Researcher: The target is Protein Hit from Bacillaceae: MNIMSTHDENCIFCKIIRGEIPGAKVFENEHVLAFLDISQVTKGHTLVIPKVHKKDIHELTPEIARNLFEVVPQIANAIKETYSPIGLNILNNNGEKAGQSVFHYHMHIIPRYGEGDGFGAVWKEHTSEYTPEKLQEIAGNISSRLS

The starting binder is: GEEIIRRLAKSGVEVKGMSEEEAREFAERYMENLGEKMTEKMVNILESAETVGAKLELIYAMKVVLYLKSVEGKLSEEEREELQRFLEELMSLQ

Here is the predicted structure of the unmutated complex.
Amino acid sequence: MNIMSTHDENCIFCKIIRGEIPGAKVFENEHVLAFLDISQVTKGHTLVIPKVHKKDIHELTPEIARNLFEVVPQIANAIKETYSPIGLNILNNNGEKAGQSVFHYHMHIIPRYGEGDGFGAVWKEHTSEYTPEKLQEIAGNISSRLS
Amino acid sequence: GEEIIRRLAKSGVEVKGMSEEEAREFAERYMENLGEKMTEKMVNILESAETVGAKLELIYAMKVVLYLKSVEGKLSEEEREELQRFLEELMSLQ
Repeated sequence: MNIMSTHDENCIFCKIIRGEIPGAKVFENEHVLAFLDISQVTKGHTLVIPKVHKKDIHELTPEIARNLFEVVPQIANAIKETYSPIGLNILNNNGEKAGQSVFHYHMHIIPRYGEGDGFGAVWKEHTSEYTPEKLQEIAGNISSRLS
Repeated sequence: GEEIIRRLAKSGVEVKGMSEEEAREFAERYMENLGEKMTEKMVNILESAETVGAKLELIYAMKVVLYLKSVEGKLSEEEREELQRFLEELMSLQ
């Protein structure tokens, strides 16, 4: 039995939204709460979440997605003006194998300060494995499931 | 005790992928700030959770609680009351 996550009464982010546990709030409107991640991977590391409990990107509706991303640029600009980062990463992990630890949809805003800051993305390119024909096939398989 | 600390640190390594040093520090700080009774209860729940996802959320919740407890003296009265109610709720879990 999942005692901490599958219901809004047990979700730590829902509790922060309702004021049942303290959070360092950055922004709030009817649909969205933004608050600092306690880990501060980099200074100003902020979480932006819908107030409605949705597990991951697969549960978002277009309306929830619009409300969320509508406020992200405002928050990013406030961070830029306050701490003068040299860039920002916006990250959303969906699924435990992709690094999701709380199953309430959340976007990270991670300001960047250069060498030795707390964040790094690692990826390996496989370009030589993909012909134009293979790429067209992959793209077609994906697009055929969209309207 | 030391057994409870080792059990919590083991979960941090195996579930969350913490280094052994990081996991040990987390477990020691949790015991210091939350006490043996709360720590053992959370370790028991964590070990009995059926999925990796459930364990991950529990570890995250424990990190939030650890942080708030470690800075409890700097919280407002309202925030301390919220934390206290949450801790009482955790102690009531099966």

Modeller: All structures and binding outcomes here are computed predictions, not measurements.

Researcher: The first step is L58M, at a binder leucine in helix 4 with no lasting target contact. Should I worry that it wrecks binding?

Modeller: Yes, binding is predicted to worsen. The variant has no reliable placement on the target, and the contacts don't explain why.

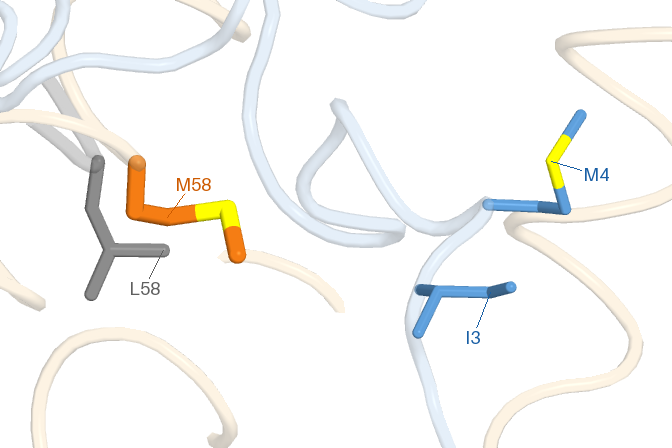
L58M beside target I3 and M4, with the old side chain gray, the new one orange and target residues blue. Each close-up shows one of several predicted models, with close polar atoms joined by dashes; the description keeps to bonds found in a majority of the models.

Researcher: Binder F86, in helix 5, rests against target I12, K15 and I21. Would F86S be a step backward?

Modeller: Yes, predicted binding worsens sharply, and no convincing complex forms. A small, polar serine probably cannot cover the two isoleucines and the lysine's hydrocarbon stem as the ring does.

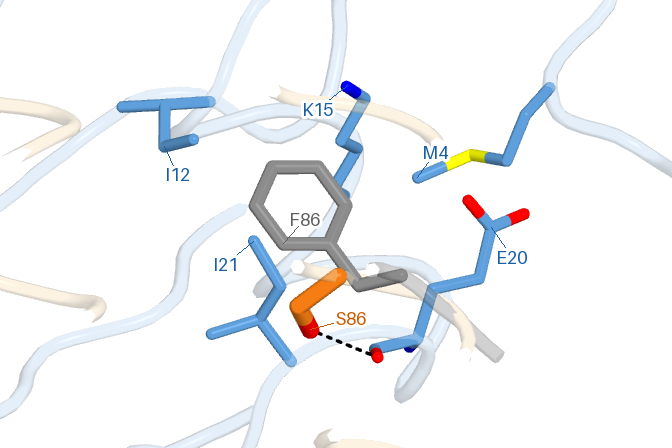
F86S with target I12, K15 and I21.

Researcher: Binder L68, in helix 4, touches target P22. Is the L68I variant worse at binding than the start?

Modeller: Yes, it is predicted to be far worse, with its position uncertain. Isoleucine is just as greasy but branches closer to the backbone, so the fit against proline may depend on shape.

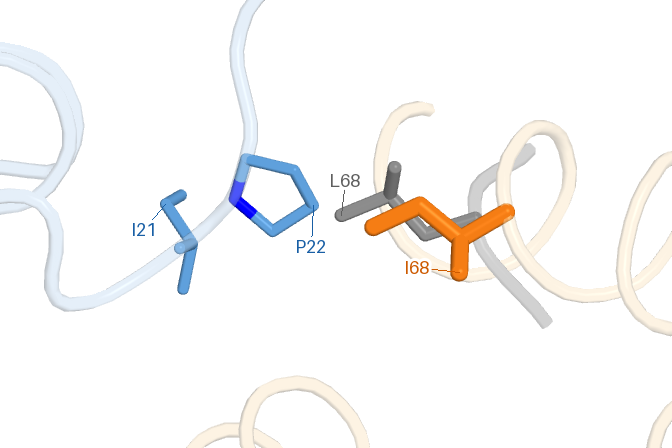
L68I with target I21 and P22.

Researcher: If we make F86L, keeping a hydrophobic residue where the ring meets target I12, K15 and I21, do we lose affinity?

Modeller: Yes, predicted affinity falls steeply, and no dependable binding mode emerges. Taken with serine, this suggests the patch needs a broad aromatic face.

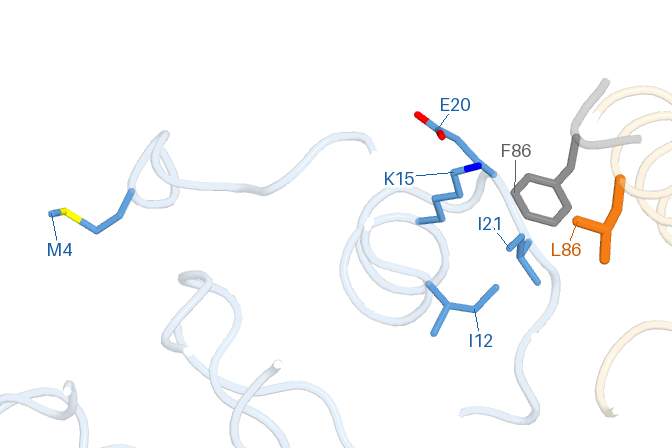
F86L with target I12, K15 and I21.

Researcher: In binder helix 4, Y60 sits against target I12, F13 and V102, and Y67 against target I38. I'm worried Y60M+Y67S might ruin binding. Should I be?

Modeller: Yes, a large loss is predicted, with no clear docking. Removing both rings probably uncovers much of this hydrophobic surface, though neither swap can be blamed individually.

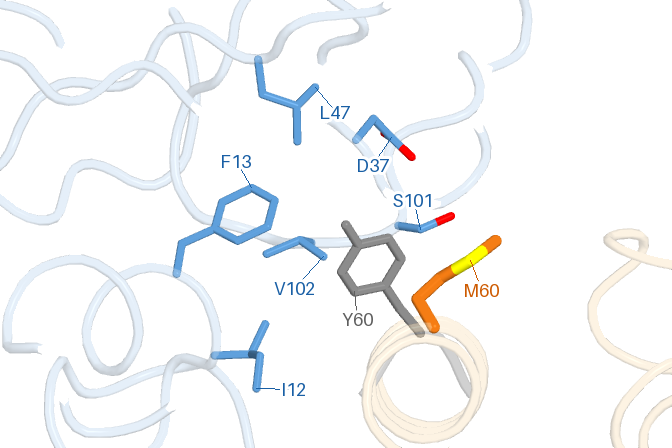
Y60M overlaid on the earlier design's pose, with target I12, F13 and V102.

Researcher: Binder K63, in helix 4, only grazes target I38. Would K63F set us back?

Modeller: Yes, modelled binding worsens greatly, and the binder's placement becomes unreliable. So slight a contact doesn't explain that, although a rigid ring might crowd its neighbours.

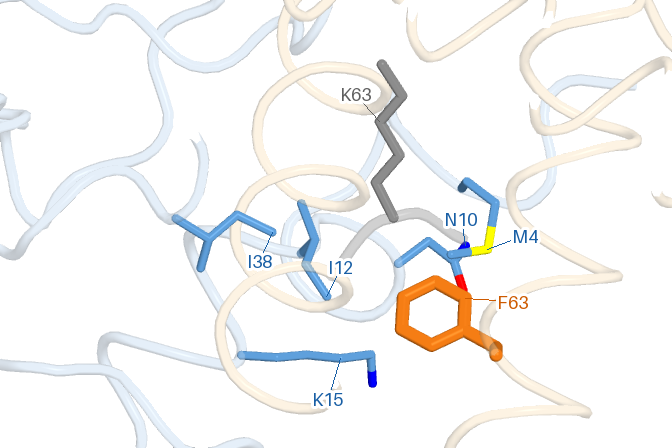
K63F overlaid on the earlier design's pose, with target N10, I12 and I38.

Researcher: Binder G53, in helix 4, makes a backbone hydrogen bond to target E96. Does G53E bind worse than the start?

Modeller: No, it is predicted to bind better, and becomes the best design so far. The glutamate lies against target F103 in place of that bond. Its methylene groups probably offer the ring a surface that glycine lacks, and it may also steady the helix.

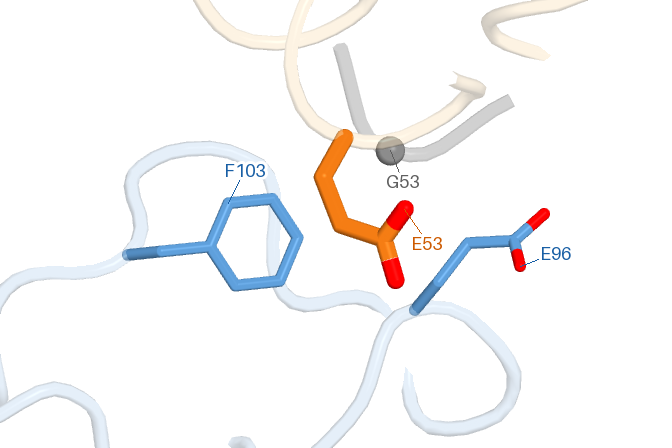
G53E with target E96 and F103.

Researcher: In the same helix, binder E57 touches target F103 and hydrogen-bonds to its backbone, while binder A61 just brushes target I12. If we add E57D+A61M, do we lose affinity?

Modeller: Yes, computed affinity falls. D57 keeps both interactions, M61 meets target I12, and binder L68 gains target I21. However, binder E82 loses target E20, and binder F86 loses target I12. The helices may be shifting, but this step cannot separate the swaps.

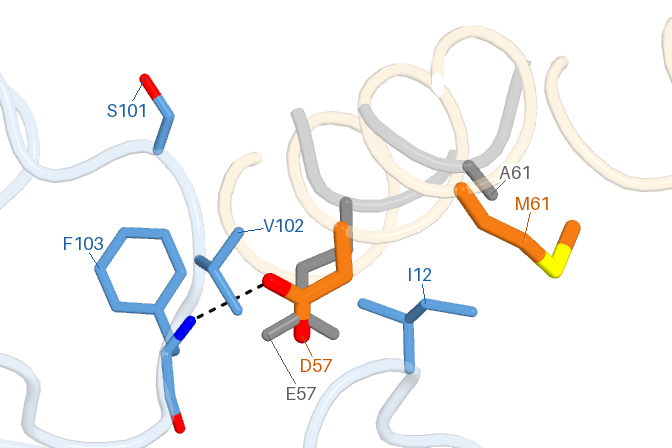
E57D+A61M with target I12, V102 and F103.

Researcher: L68M changes the binder leucine lying on target P22. Should I fear for binding?

Modeller: Yes, it is expected to weaken. Methionine still reaches P22, so, as with isoleucine, the likely issue is that leucine's shape fits more snugly.

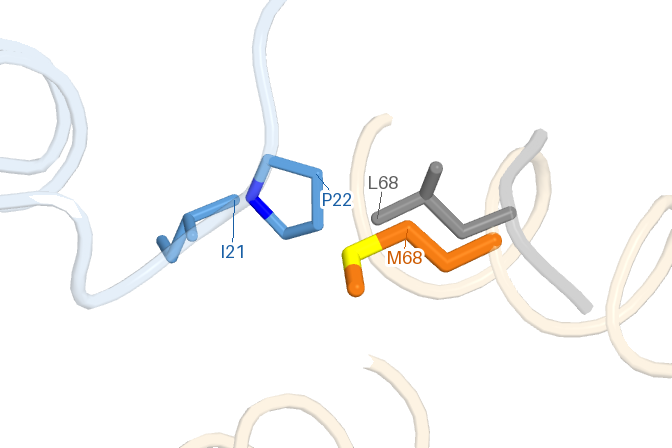
L68M with target I21 and P22.

Researcher: Binder E53 leans on target F103. Would E53W be a move backward?

Modeller: Yes, predicted binding drops heavily, leaving no trustworthy arrangement. Two aromatic rings can pair well, but tryptophan may be awkwardly bulky here.

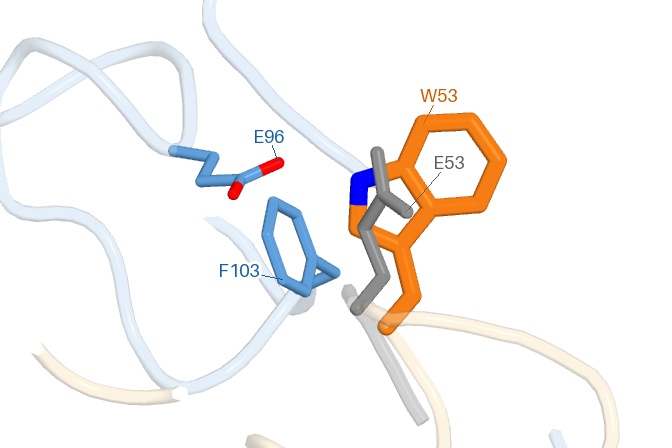
E53W with target E96 and F103.

Researcher: In helix 4, binder L56 contacts target E96, S101 and F103, while binder Y60 covers target I12, F13 and V102. Is L56H+Y60M worse than the best design so far?

Modeller: Yes, far worse in the prediction, with no settled complex. A more polar residue at 56 and a lost ring at 60 could each disrupt hydrophobic packing.

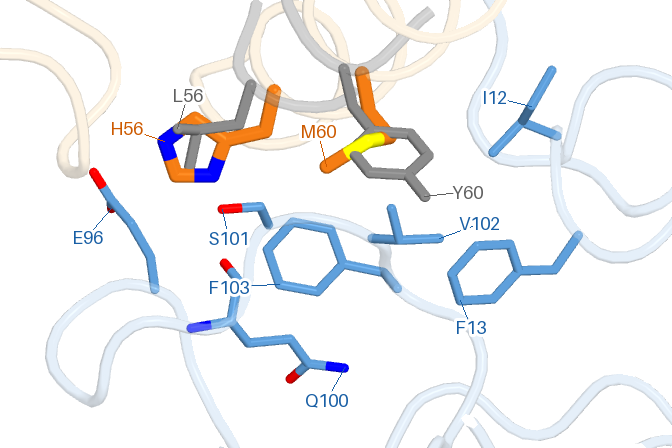
L56H+Y60M with target I12, F13, E96, S101, V102 and F103.

Researcher: If we add only A61M, where the binder's alanine hardly reaches target I12, does affinity suffer?

Modeller: No, predicted affinity is roughly kept, though the swap isn't carried forward. M61 meets target I12 and binder L68 gains target I21, but binder V64 and F86 lose target I12, and binder E82 loses target E20. These changes seem to cancel, which points to E57D as the liability in the earlier pair, perhaps because aspartate is shorter.

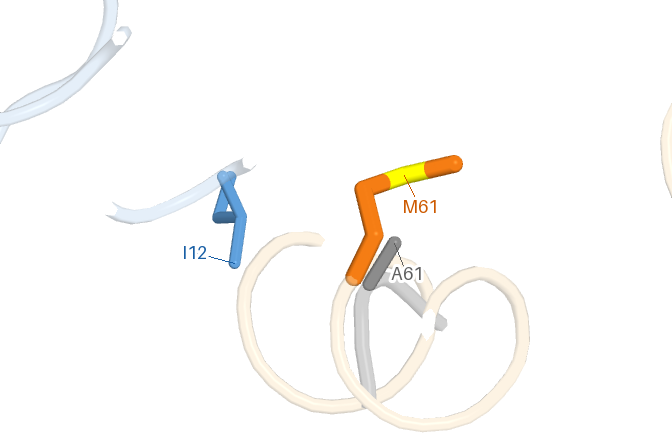
A61M with target I12.

Researcher: E53W+L93R replaces the binder glutamate on target F103 and a loop leucine with no consistent target contact. Should I be worried?

Modeller: Yes, binding is predicted to worsen. W53 now lies against target F103, and R93 hydrogen-bonds to the backbone of target N10. The loss is smaller than with E53W alone, so that bond may partly compensate.

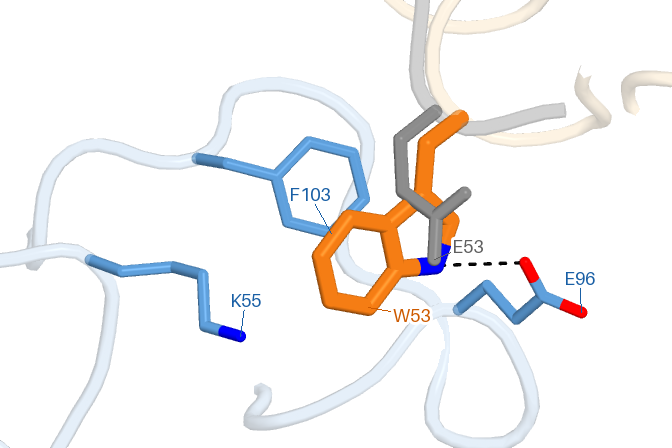
E53W with target K55, E96 and F103.

Researcher: Would L56N be a setback, given that this binder leucine touches target E96, S101 and F103?

Modeller: Yes, a large one for predicted binding, and the docking becomes uncertain. Asparagine is similar in size but polar, so it probably makes a poor partner for the F103 ring.

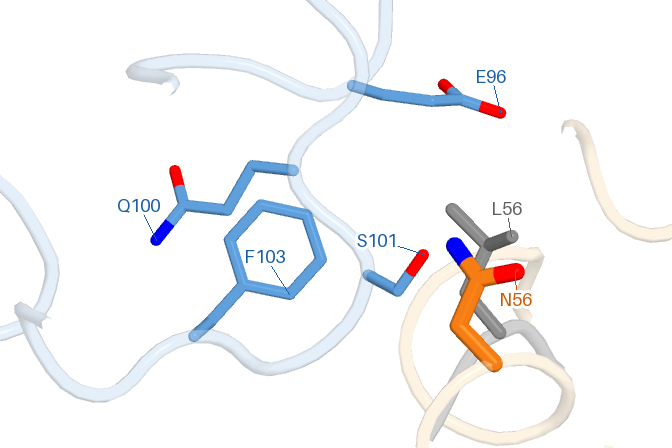
L56N with target E96, S101 and F103.

Researcher: Binder E79, in helix 5, rests on target P22. Is E79I a weaker binder than the best design so far?

Modeller: Yes, it is modelled as much weaker, without a credible placement. That contact alone doesn't explain it, though glutamate may better suit a partly exposed helical position.

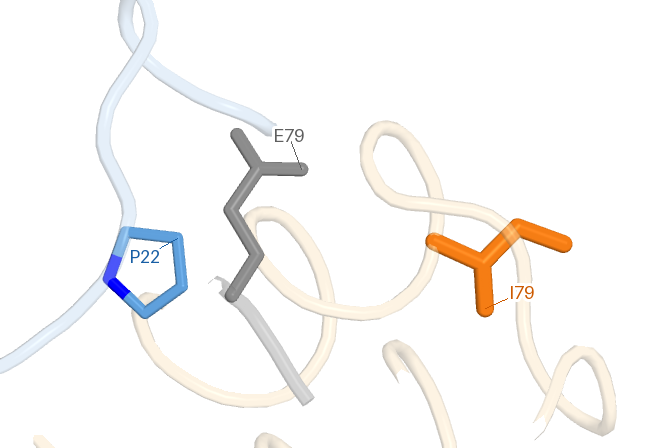
E79I overlaid on the earlier design's pose, with target P22.

Researcher: Binder V64, in helix 4, touches target I12 and I38. If we make V64T, do we lose affinity?

Modeller: No, computed affinity stays about level. Threonine keeps I12 but loses I38, and its valine-like shape probably makes it tolerable. With no gain, valine stays.

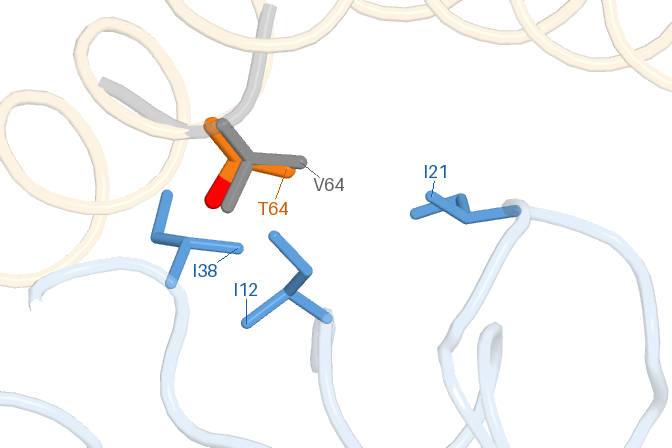
V64T with target I12, I21 and I38.

Researcher: Binder E82, in helix 5, lies against target E20 and P22. I'm worried E82L might spoil binding. Should I be?

Modeller: No, it is predicted to enhance it. Leucine keeps both contacts, probably easing repulsion from the target's glutamate while giving the proline a nonpolar neighbour. G53E+E82L is now the best design so far.

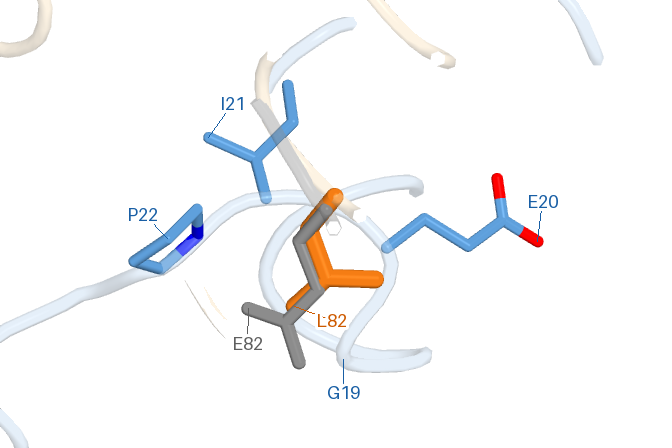
E82L with target E20 and P22.

Researcher: Binder M38, in helix 3, has no stable target contact, while binder F86 meets target I12, K15 and I21. Would M38F+F86Y be a step backward?

Modeller: No, a predicted step forward, and both swaps are kept. Y86 holds target K15 and I21 but loses I12, and F38 makes no regular target contact either. Tyrosine preserves the ring and F38 might firm up the binder's fold, but the contacts don't explain the gain, and neither swap can take sole credit.

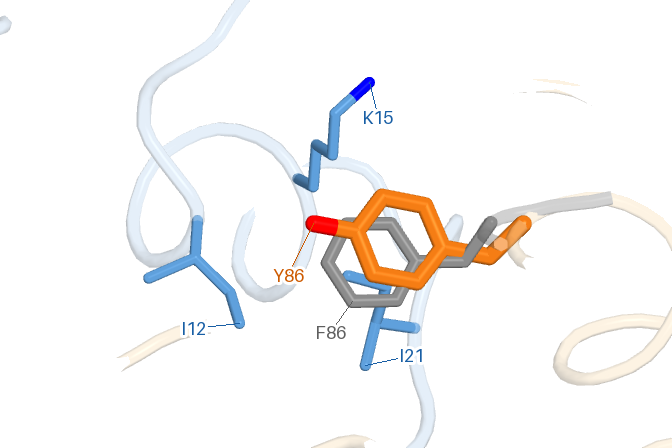
F86Y with target I12, K15 and I21.

Researcher: Which design is best overall?

Modeller: M38F+G53E+E82L+F86Y, which has a confidently modelled interface and is predicted to bind far better than the start: GEEIIRRLAKSGVEVKGMSEEEAREFAERYMENLGEKFTEKMVNILESAETVEAKLELIYAMKVVLYLKSVEGKLSEEERELLQRYLEELMSLQ

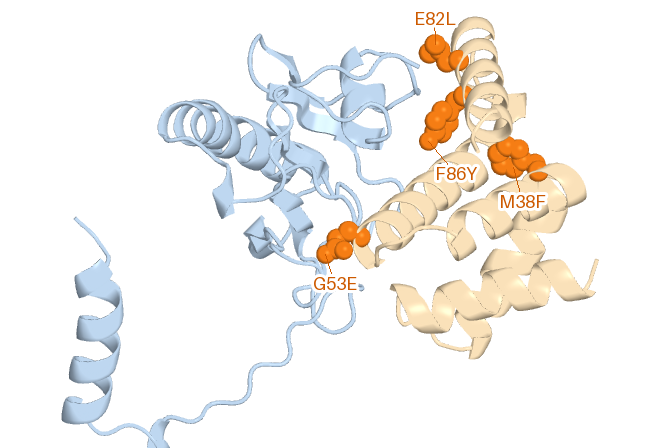
The whole final complex, with the target pale blue, the binder pale orange and side chains that differ from the start as orange spheres.

Researcher: What does this target want from a binder?

Modeller: The predictions favor hydrophobic cover from helix 4: aromatic Y60 on target I12, F13 and V102, Y67 on target I38, and a compact valine or threonine at 64 beside target I12. Around target F103, they favor leucine at 56 and glutamates at 53 and 57, the latter hydrogen-bonding to the target's backbone.

Target P22 is best served by leucines at binder 68 and 82 and glutamate at 79, with the uncharged 82 also facing target E20. Binder 86 needs an aromatic ring against target K15 and I21. Completing the modelled interface, binder E89 forms a salt bridge with target K15, binder K16 hydrogen-bonds to target S101, and binder V52 touches target E96.

The predictions argue against stripping the binder's interface rings, making 56 polar, shortening 57, reshaping 68, or putting bulky aromatics at 53 or 63. Extra hydrophobicity alone is not enough, as E79I shows: the side chain apparently has to fit its patch.